# Fitting a nanobody to FK506-binding protein

The surface this nanobody covers on FK506-binding protein is a pocket lined with aromatic and aliphatic side chains, bordered by loops and a charged, polar patch.

Target: MGGLIIEDLQEGFGKEAVKGKEITVHYTGWLENGTKFDSSLDRRQPLTITLGVGQVIKGWDEGFGGMKEGGKRKLTIPSEMGYGAHGAGGVIPPHATLIFEVELLKVYE

Starting nanobody: EVQLVESGGGLVQTGDSLRLSCAASGSDFDKMILAWFRQAPGKQRELVARVEGYVLHIYADFAKVRFTISRDTAKQTVYLQMSSLRPEDTAVYYCAVELDGREYWGQGTQVTVSS

Structure prediction before any mutation:
């Protein structure tokens, strides 16, 4: 399960995201060709998840670890840690590499 | 304005599978938070599954193994695939959508699982 690329764009200073904690994030996701397929900013509503429990794709469950509130990351997620050979929703094609920019807004206890 | 039309309910037997569909009319399907709820006789309405964007899928404990929520953006449709159905899954299943802070509900589709 290799190929996840994590780039810290901005260091955070608050609480740290660890598996089992609830976190709130903003994100935007693109295909490699630059097509945006998803964004919490477009909905004007941040996303709240429990990290590390399979609520989200594997590249997210592994890509947020160690991130602190206020931090920003770029995640490049190979398809085997995303939506695999099947893609999703008619929008994410089979075998797609996904690019996300994510911002960690809040870590809950 | 969002209108929701559920289909796919019916009478099935224990162990069967069933797929529910919910067609959403209107614009902005990509911004919708999509969910299925159910209400059994004498019980409160409860979440079955919820999807936000393409990344977040939340399931009630009873649904985690046996049910899958998915979406098809071209058809503006959300699905609930149910497998290994049990009599306690008997309920009216409701499609629900949140868009711009507003909730929209379908009229529900009955699923009845006989022993």
């Amino acid at each position: 399960m290799g190929g996840l690329i994590i780039e810290d764009l901005q260091e955070g200073f608050g609480k740290e995201a660890v598996k089992g904690k609830e976190i709130t994030v903003h994100y935007t996701g693109w295909l490699e060709n630059g097509t945006k397929f998803d964004s919490s900013l477009d909905r004007r509503q941040p996303l709240t998840i429990t990290l590390g429990v399979g609520q989200v794709i594997k590249g997210w469950d592994e890509g947020f670890g160690g991130m602190k509130e206020g931090g920003k990351r770029k995640l490049t997620i190979p398809s085997e840690m995303g939506y695999g050979a099947h893609g999703a929703g008619g929008v994410i094609p089979p075998h797609a590499t996904l690019i996300f920019e994510v911002e960690l807004l809040k870590v809950y206890e | 304005e969002v209108q929701l039309v559920e289909s796919g309910g019916g009478l099935v037997q224990t162990g069967d599978s069933l797929r529910l569909s919910c067609a959403a009319s209107g614009s902005d399907f990509d911004k919708m938070i999509l969910a299925w709820f159910r209400q059994a006789p004498g019980k409160q309405r409860e979440l079955v599954a919820r999807v936000e964007g393409y990344v977040l899928h939340i399931y009630a404990d009873f649904a985690k193994v046996r049910f899958t929520i998915s979406r098809d953006t071209a058809k503006q449709t959300v699905y609930l695939q149910m497998s290994s159905l049990r009599p306690e899954d008997t309920a009216v299943y409701y499609c629900a959508v949140e868009l711009d802070g507003r909730e929209y509900w379908g009229q529900g589709t009955q699923v009845t699982v006989s022993s």

Numbering is sequential along each chain and follows no antibody scheme. The structures are models, so every effect on binding is a prediction rather than a measurement.

At the start, the binder's CDR2 loop makes most of the contacts. Its Y54 rests against target F37, D38, A88, V91 and I92, its V55 against target Y27, W60 and F100, and its L56 against target L47, I49, Q55 and V56. Binder framework residue T73 meets target G89 and V91. Each variant is built on the best design so far and compared with it.

## 1. What do V55I and L56T do?

V55I with L56T is predicted to bind far worse, and the variant has no reliable placement on the target. Isoleucine adds bulk among the target's aromatic rings, while threonine shortens a hydrophobic contact and makes it more polar. Either could be responsible.

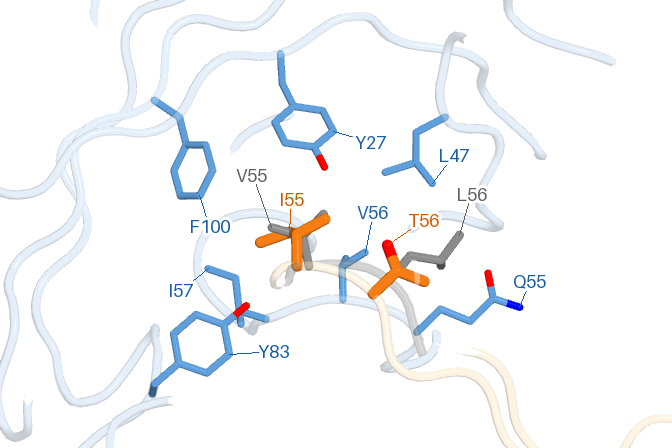
Binder edits V55I and L56T, with old side chains gray, new ones orange, and target residues including Y27, L47 and F100 blue. Only one of the repeated predictions is pictured each time, with dashes for its possible hydrogen bonds; the text goes by what most predictions agree on, which may be fewer bonds.

## 2. How do K31Y and I58E fare?

Together, K31Y and I58E are predicted to be harmful. Binder K31 in CDR1 grazes target D42 and R43, and binder I58 grazes target Q55. The edited complex is too uncertain for contacts to explain the loss.

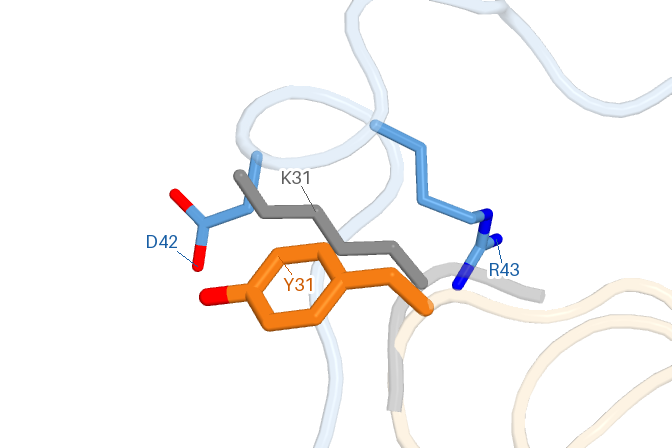
Binder edit K31Y beside target D42 and R43.

## 3. What follows from G53S?

G53S is predicted to be very harmful. The binder's glycine lies close to target Y27, D38 and R43, and with serine no convincing complex emerges. The loop may need glycine's small size or backbone freedom here.

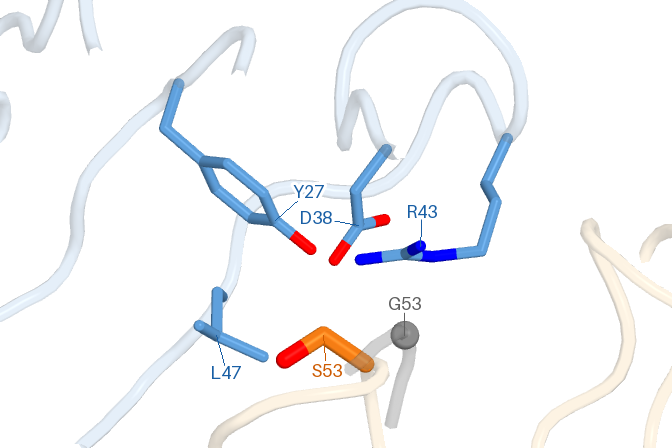
Binder edit G53S, laid onto the earlier design's pose, near target Y27, D38 and R43.

## 4. What about I33N with Y54F?

The variant with I33N and Y54F is predicted to bind better, and both edits carry forward. Binder F54 keeps tyrosine's packing partners and its backbone hydrogen bonds to target D38 and Y83. Binder position 33 now brushes target R43 as well as Q45, while binder L56 loses its packing against target V56. Shedding a hydroxyl may suit the ring's largely nonpolar surroundings, but neither edit is tested alone.

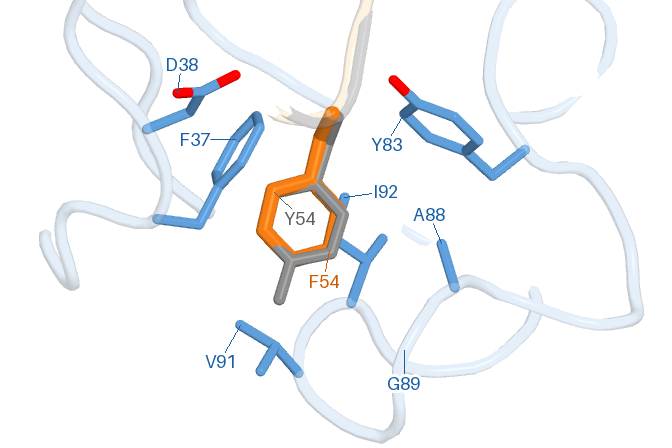
Binder edit Y54F among target F37, D38, Y83, V91 and I92.

## 5. How do E52D and E98R affect binding?

E52D plus E98R is predicted to bind worse. Binder position 52 still lies against target L47, position 98 still skims target Q45, and binder L56 regains target V56. These contacts do not account for the decline.

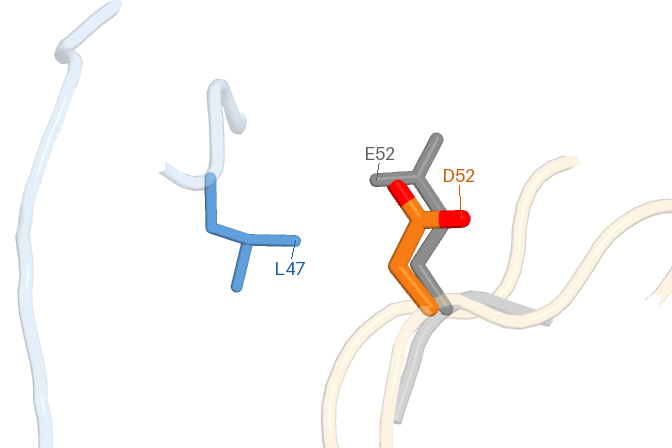
Binder edit E52D next to target L47.

## 6. What does F54V change?

F54V is predicted to be very harmful. The binder's valine keeps the backbone hydrogen bonds and sits against target D38 and Y83, but loses F37, A88, V91 and I92. The backbone hydrogen bond between binder T73 and target G89 also goes. Valine seems too small for the space the ring fills.

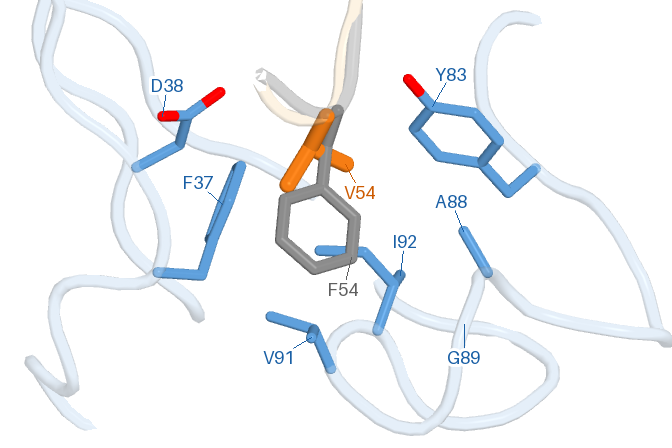
Binder edit F54V with target F37, D38, Y83, G89 and V91.

## 7. What happens with E52D and F54I?

Combining E52D and F54I gives far worse predicted binding and no dependable structure of the complex. Isoleucine probably cannot match the ring's reach toward target F37 and I92, though the shorter acid beside target L47 may contribute.

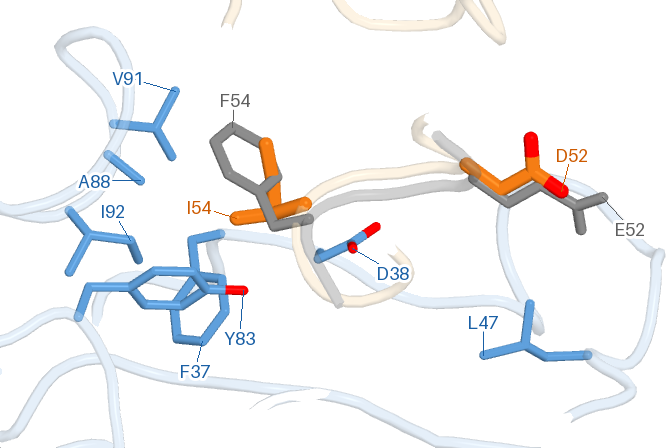
Binder edits F54I and E52D near target F37, L47 and I92.

## 8. How does L56G fare?

L56G is predicted to bind much worse, and its position on the target is unresolved. Glycine removes the side chain that covers target L47, I49 and Q55, suggesting that this patch needs filling.

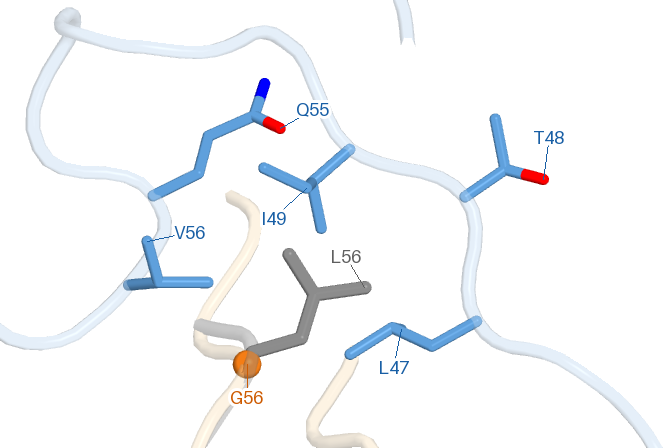
Binder edit L56G beside target L47, I49 and Q55.

## 9. What does G53R do?

G53R is predicted to be very harmful, leaving no trustworthy arrangement of the two proteins. Both small serine and large arginine fare badly near target Y27, D38 and R43, which strengthens the inference that the binder needs glycine here.

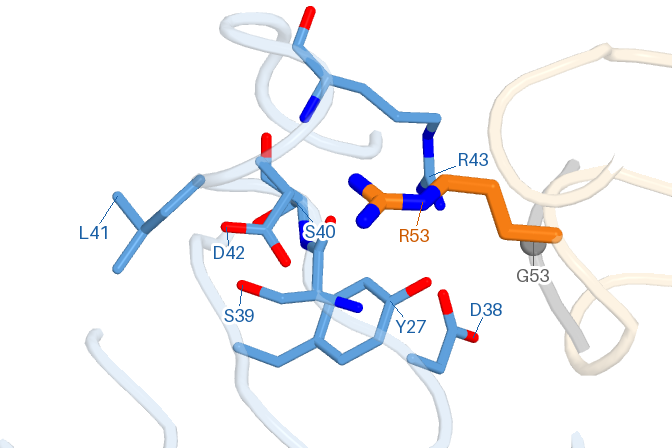
Binder edit G53R, laid onto the earlier design's pose, near target Y27, D38 and R43.

## 10. What is the effect of E98L?

With E98L, the nanobody is predicted to bind far worse. Its CDR3 glutamate only skims target Q45, and leucine makes no lasting contact. So small a change in contacts does not explain so large a loss.

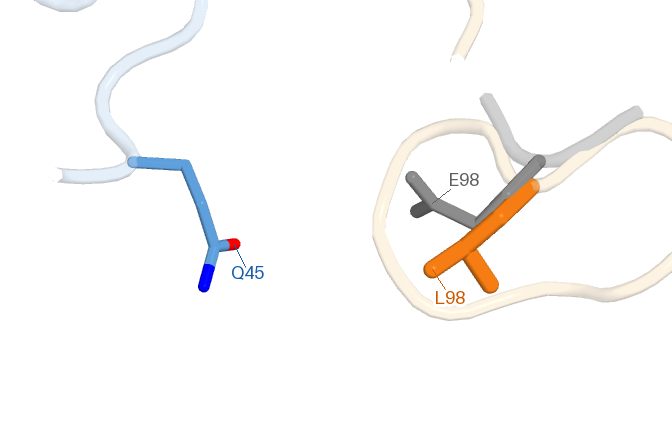
Binder edit E98L near target Q45.

## 11. What about N33I with E52F?

N33I and E52F together are predicted to be very harmful, and the binder cannot be placed with confidence. One edit removes a polar group near target R43 and Q45, and the other puts a bulky ring beside target L47. Their effects cannot be separated.

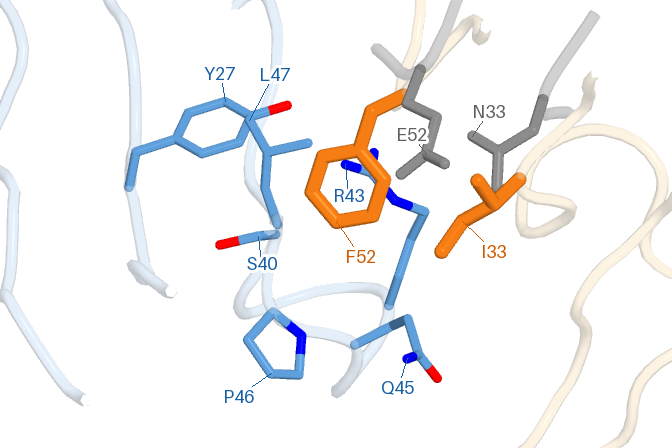
Binder edits E52F and N33I near target R43, Q45 and L47.

## 12. What do L56H and H57F change?

L56H with H57F is predicted to be helpful, and both join the best design so far. Binder H56 keeps leucine's contacts with target L47, I49 and Q55, adds target V56, and hydrogen-bonds to Q55. Binder F57 preserves the backbone hydrogen bond with that glutamine, although binder I58 loses contact with it. Histidine may suit this partly polar patch by offering both a flat surface and a hydrogen bond, but the gain belongs to the pair.

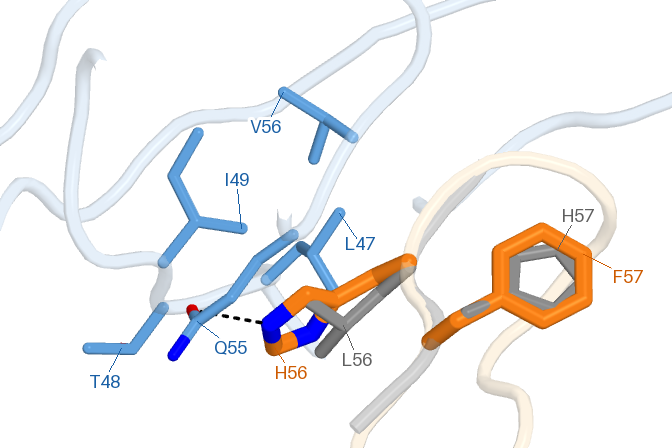
Binder edits L56H and H57F with target L47, I49, Q55 and V56.

## 13. How do V55L and D100Q fare?

V55L plus D100Q is predicted to bind far worse. Binder L55 keeps its aromatic partners and adds target V56, but neighboring binder F54 loses target A88 and I92. In CDR3, glutamine trades a salt bridge with target R44 for glancing contact with target D42 and R43. Leucine may displace the adjacent ring, though either edit could contribute.

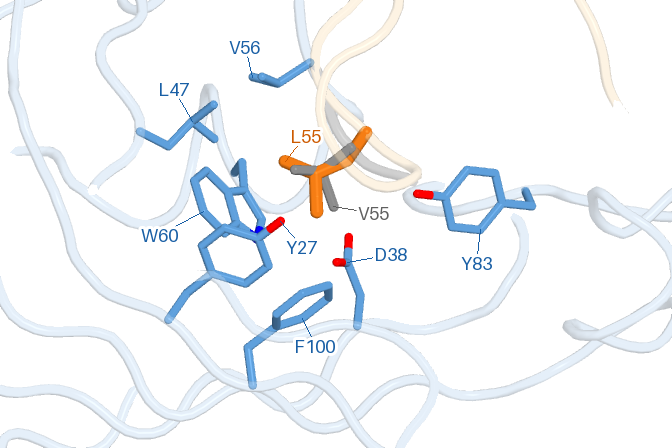
Binder edit V55L among target Y27, V56, W60 and F100.

## 14. What follows from D100Y?

D100Y is predicted to bind better and is kept. The binder's tyrosine gives up the salt bridge and lies against target R43 and R44. Binder K31 also settles against target D42, and binder N33 gains a hydrogen bond to R43. Aromatic rings pair well with arginine's flat, charged group, which may explain why the salt bridge is dispensable here.

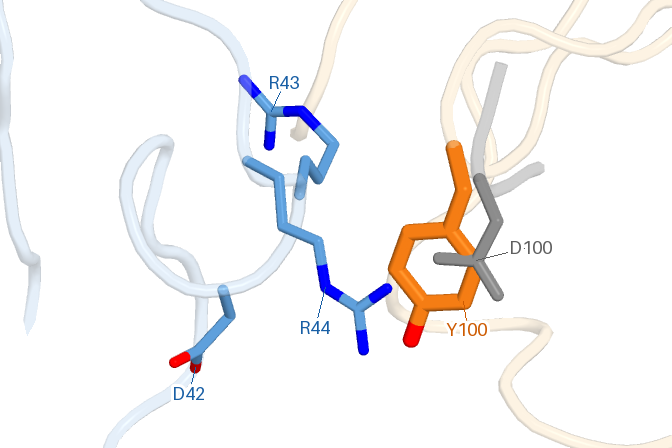
Binder edit D100Y beside target D42, R43 and R44.

## 15. What happens with D30N and V55I?

D30N with V55I is predicted to be harmless but no improvement, so neither is kept. Binder N30 makes a faint new contact with target V91. Binder I55 exchanges target F100 for target V56 and I57, while binder F54 loses target F37 and A88. The gains and losses may cancel. This hints that L56T drives the first variant's loss, although the surrounding sequence differs.

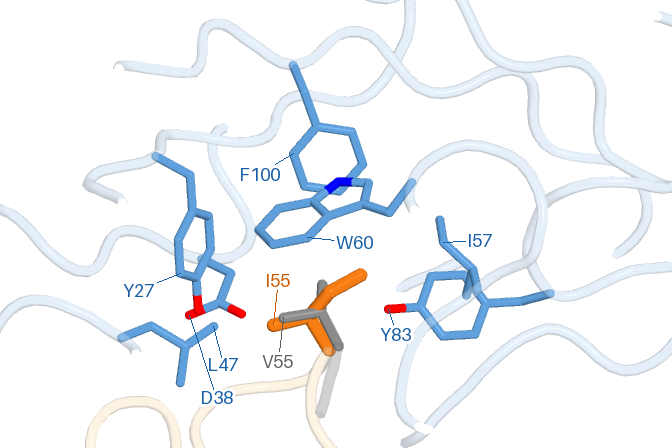
Binder edit V55I among target Y27, I57, W60 and F100.

## 16. What do N33S and F54Y do?

The pair N33S and F54Y is predicted to be very harmful. Binder Y54 keeps the ring's contacts, but binder S33 loses the hydrogen bond to target R43. Binder Y100 also loses R43, and binder T73 loses a hydrogen bond to target G89. New contacts from binder K31, V55 and D72 apparently do not compensate. The disturbed network around R43 is a plausible cause, as is the restored hydroxyl.

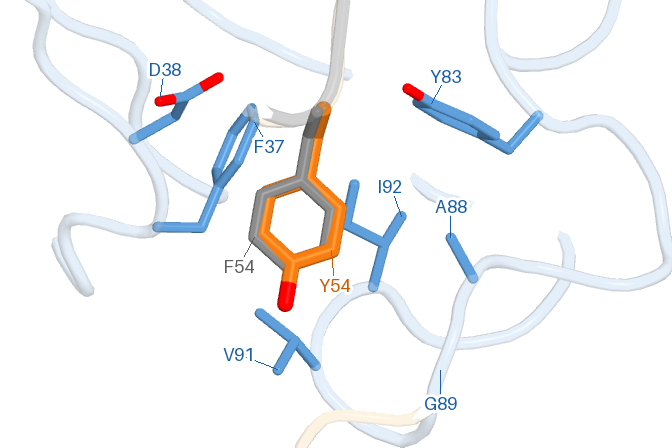
Binder edit F54Y with target F37, D38, Y83, G89 and I92.

## 17. How do N33W and G101E affect binding?

The variant with N33W and G101E is predicted to bind about as well, and the best design so far stands. Binder W33 replaces the hydrogen bond with packing against target R43, Q45 and L47, and binder K31 gains a backbone hydrogen bond to R43. Binder position 101 still just grazes Q45. Broader packing may offset the lost bond.

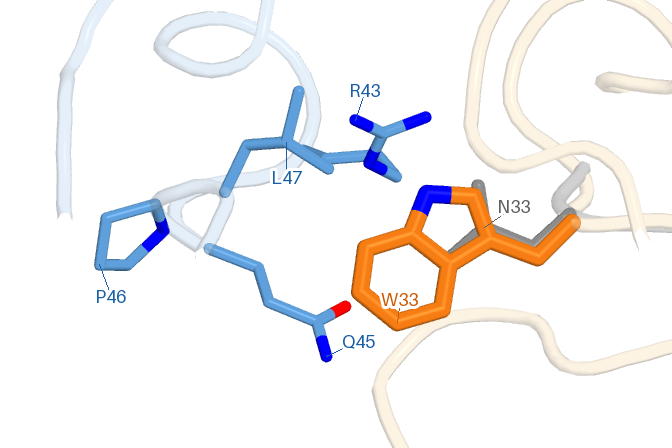
Binder edit N33W beside target R43, Q45 and L47.

## 18. What about F57N with G101S?

F57N with G101S is predicted to bind far worse. Binder N57 retains the backbone hydrogen bond with target Q55, and binder S101 loses only a faint contact with target Q45. The contacts leave this drop unexplained.

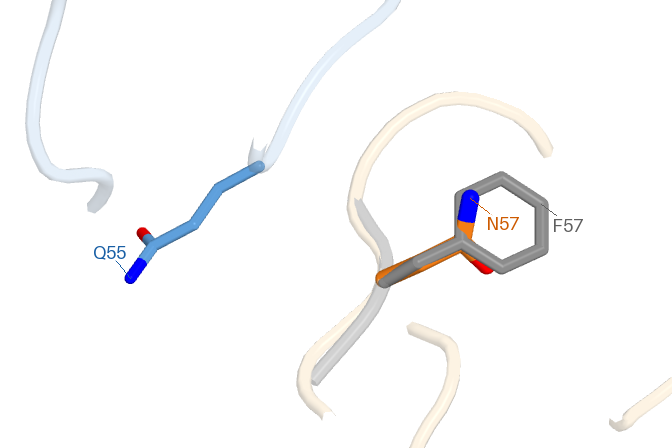
Binder edit F57N next to target Q55.

## What does this target want from a binder?

The best design overall comes from variant 14 and carries I33N, Y54F, L56H, H57F and D100Y. It is predicted to bind far better than the start, with a confidently modeled interface.

Final nanobody: EVQLVESGGGLVQTGDSLRLSCAASGSDFDKMNLAWFRQAPGKQRELVARVEGFVHFIYADFAKVRFTISRDTAKQTVYLQMSSLRPEDTAVYYCAVELYGREYWGQGTQVTVSS

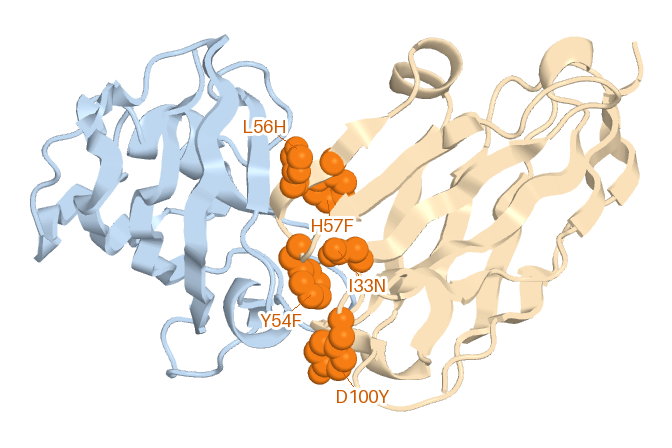
The whole final complex, with the target pale blue, the binder pale orange and side chains that differ from the start as orange spheres.

The predictions favor an interface carried by the binder's CDR2: glycine at 53, phenylalanine at 54 against target F37, V91 and I92, and a compact hydrophobic residue such as valine at 55 among target Y27, W60 and F100. They also favor a histidine at binder 56 that both packs and hydrogen-bonds, paired with phenylalanine at 57.

Around that core, they favor tyrosine at binder 100 against target R43 and R44, and a residue at binder 33 that engages R43 through a hydrogen bond or packing. Binder T73 holds the target loop at G89, and the binder's glutamates at 52 and 98 are best retained.

They argue against adding a side chain at binder 53, removing the ring at 54 or stripping 56 to glycine. Light contact is no guarantee that a position is free to change, as binder G53 and E98 show.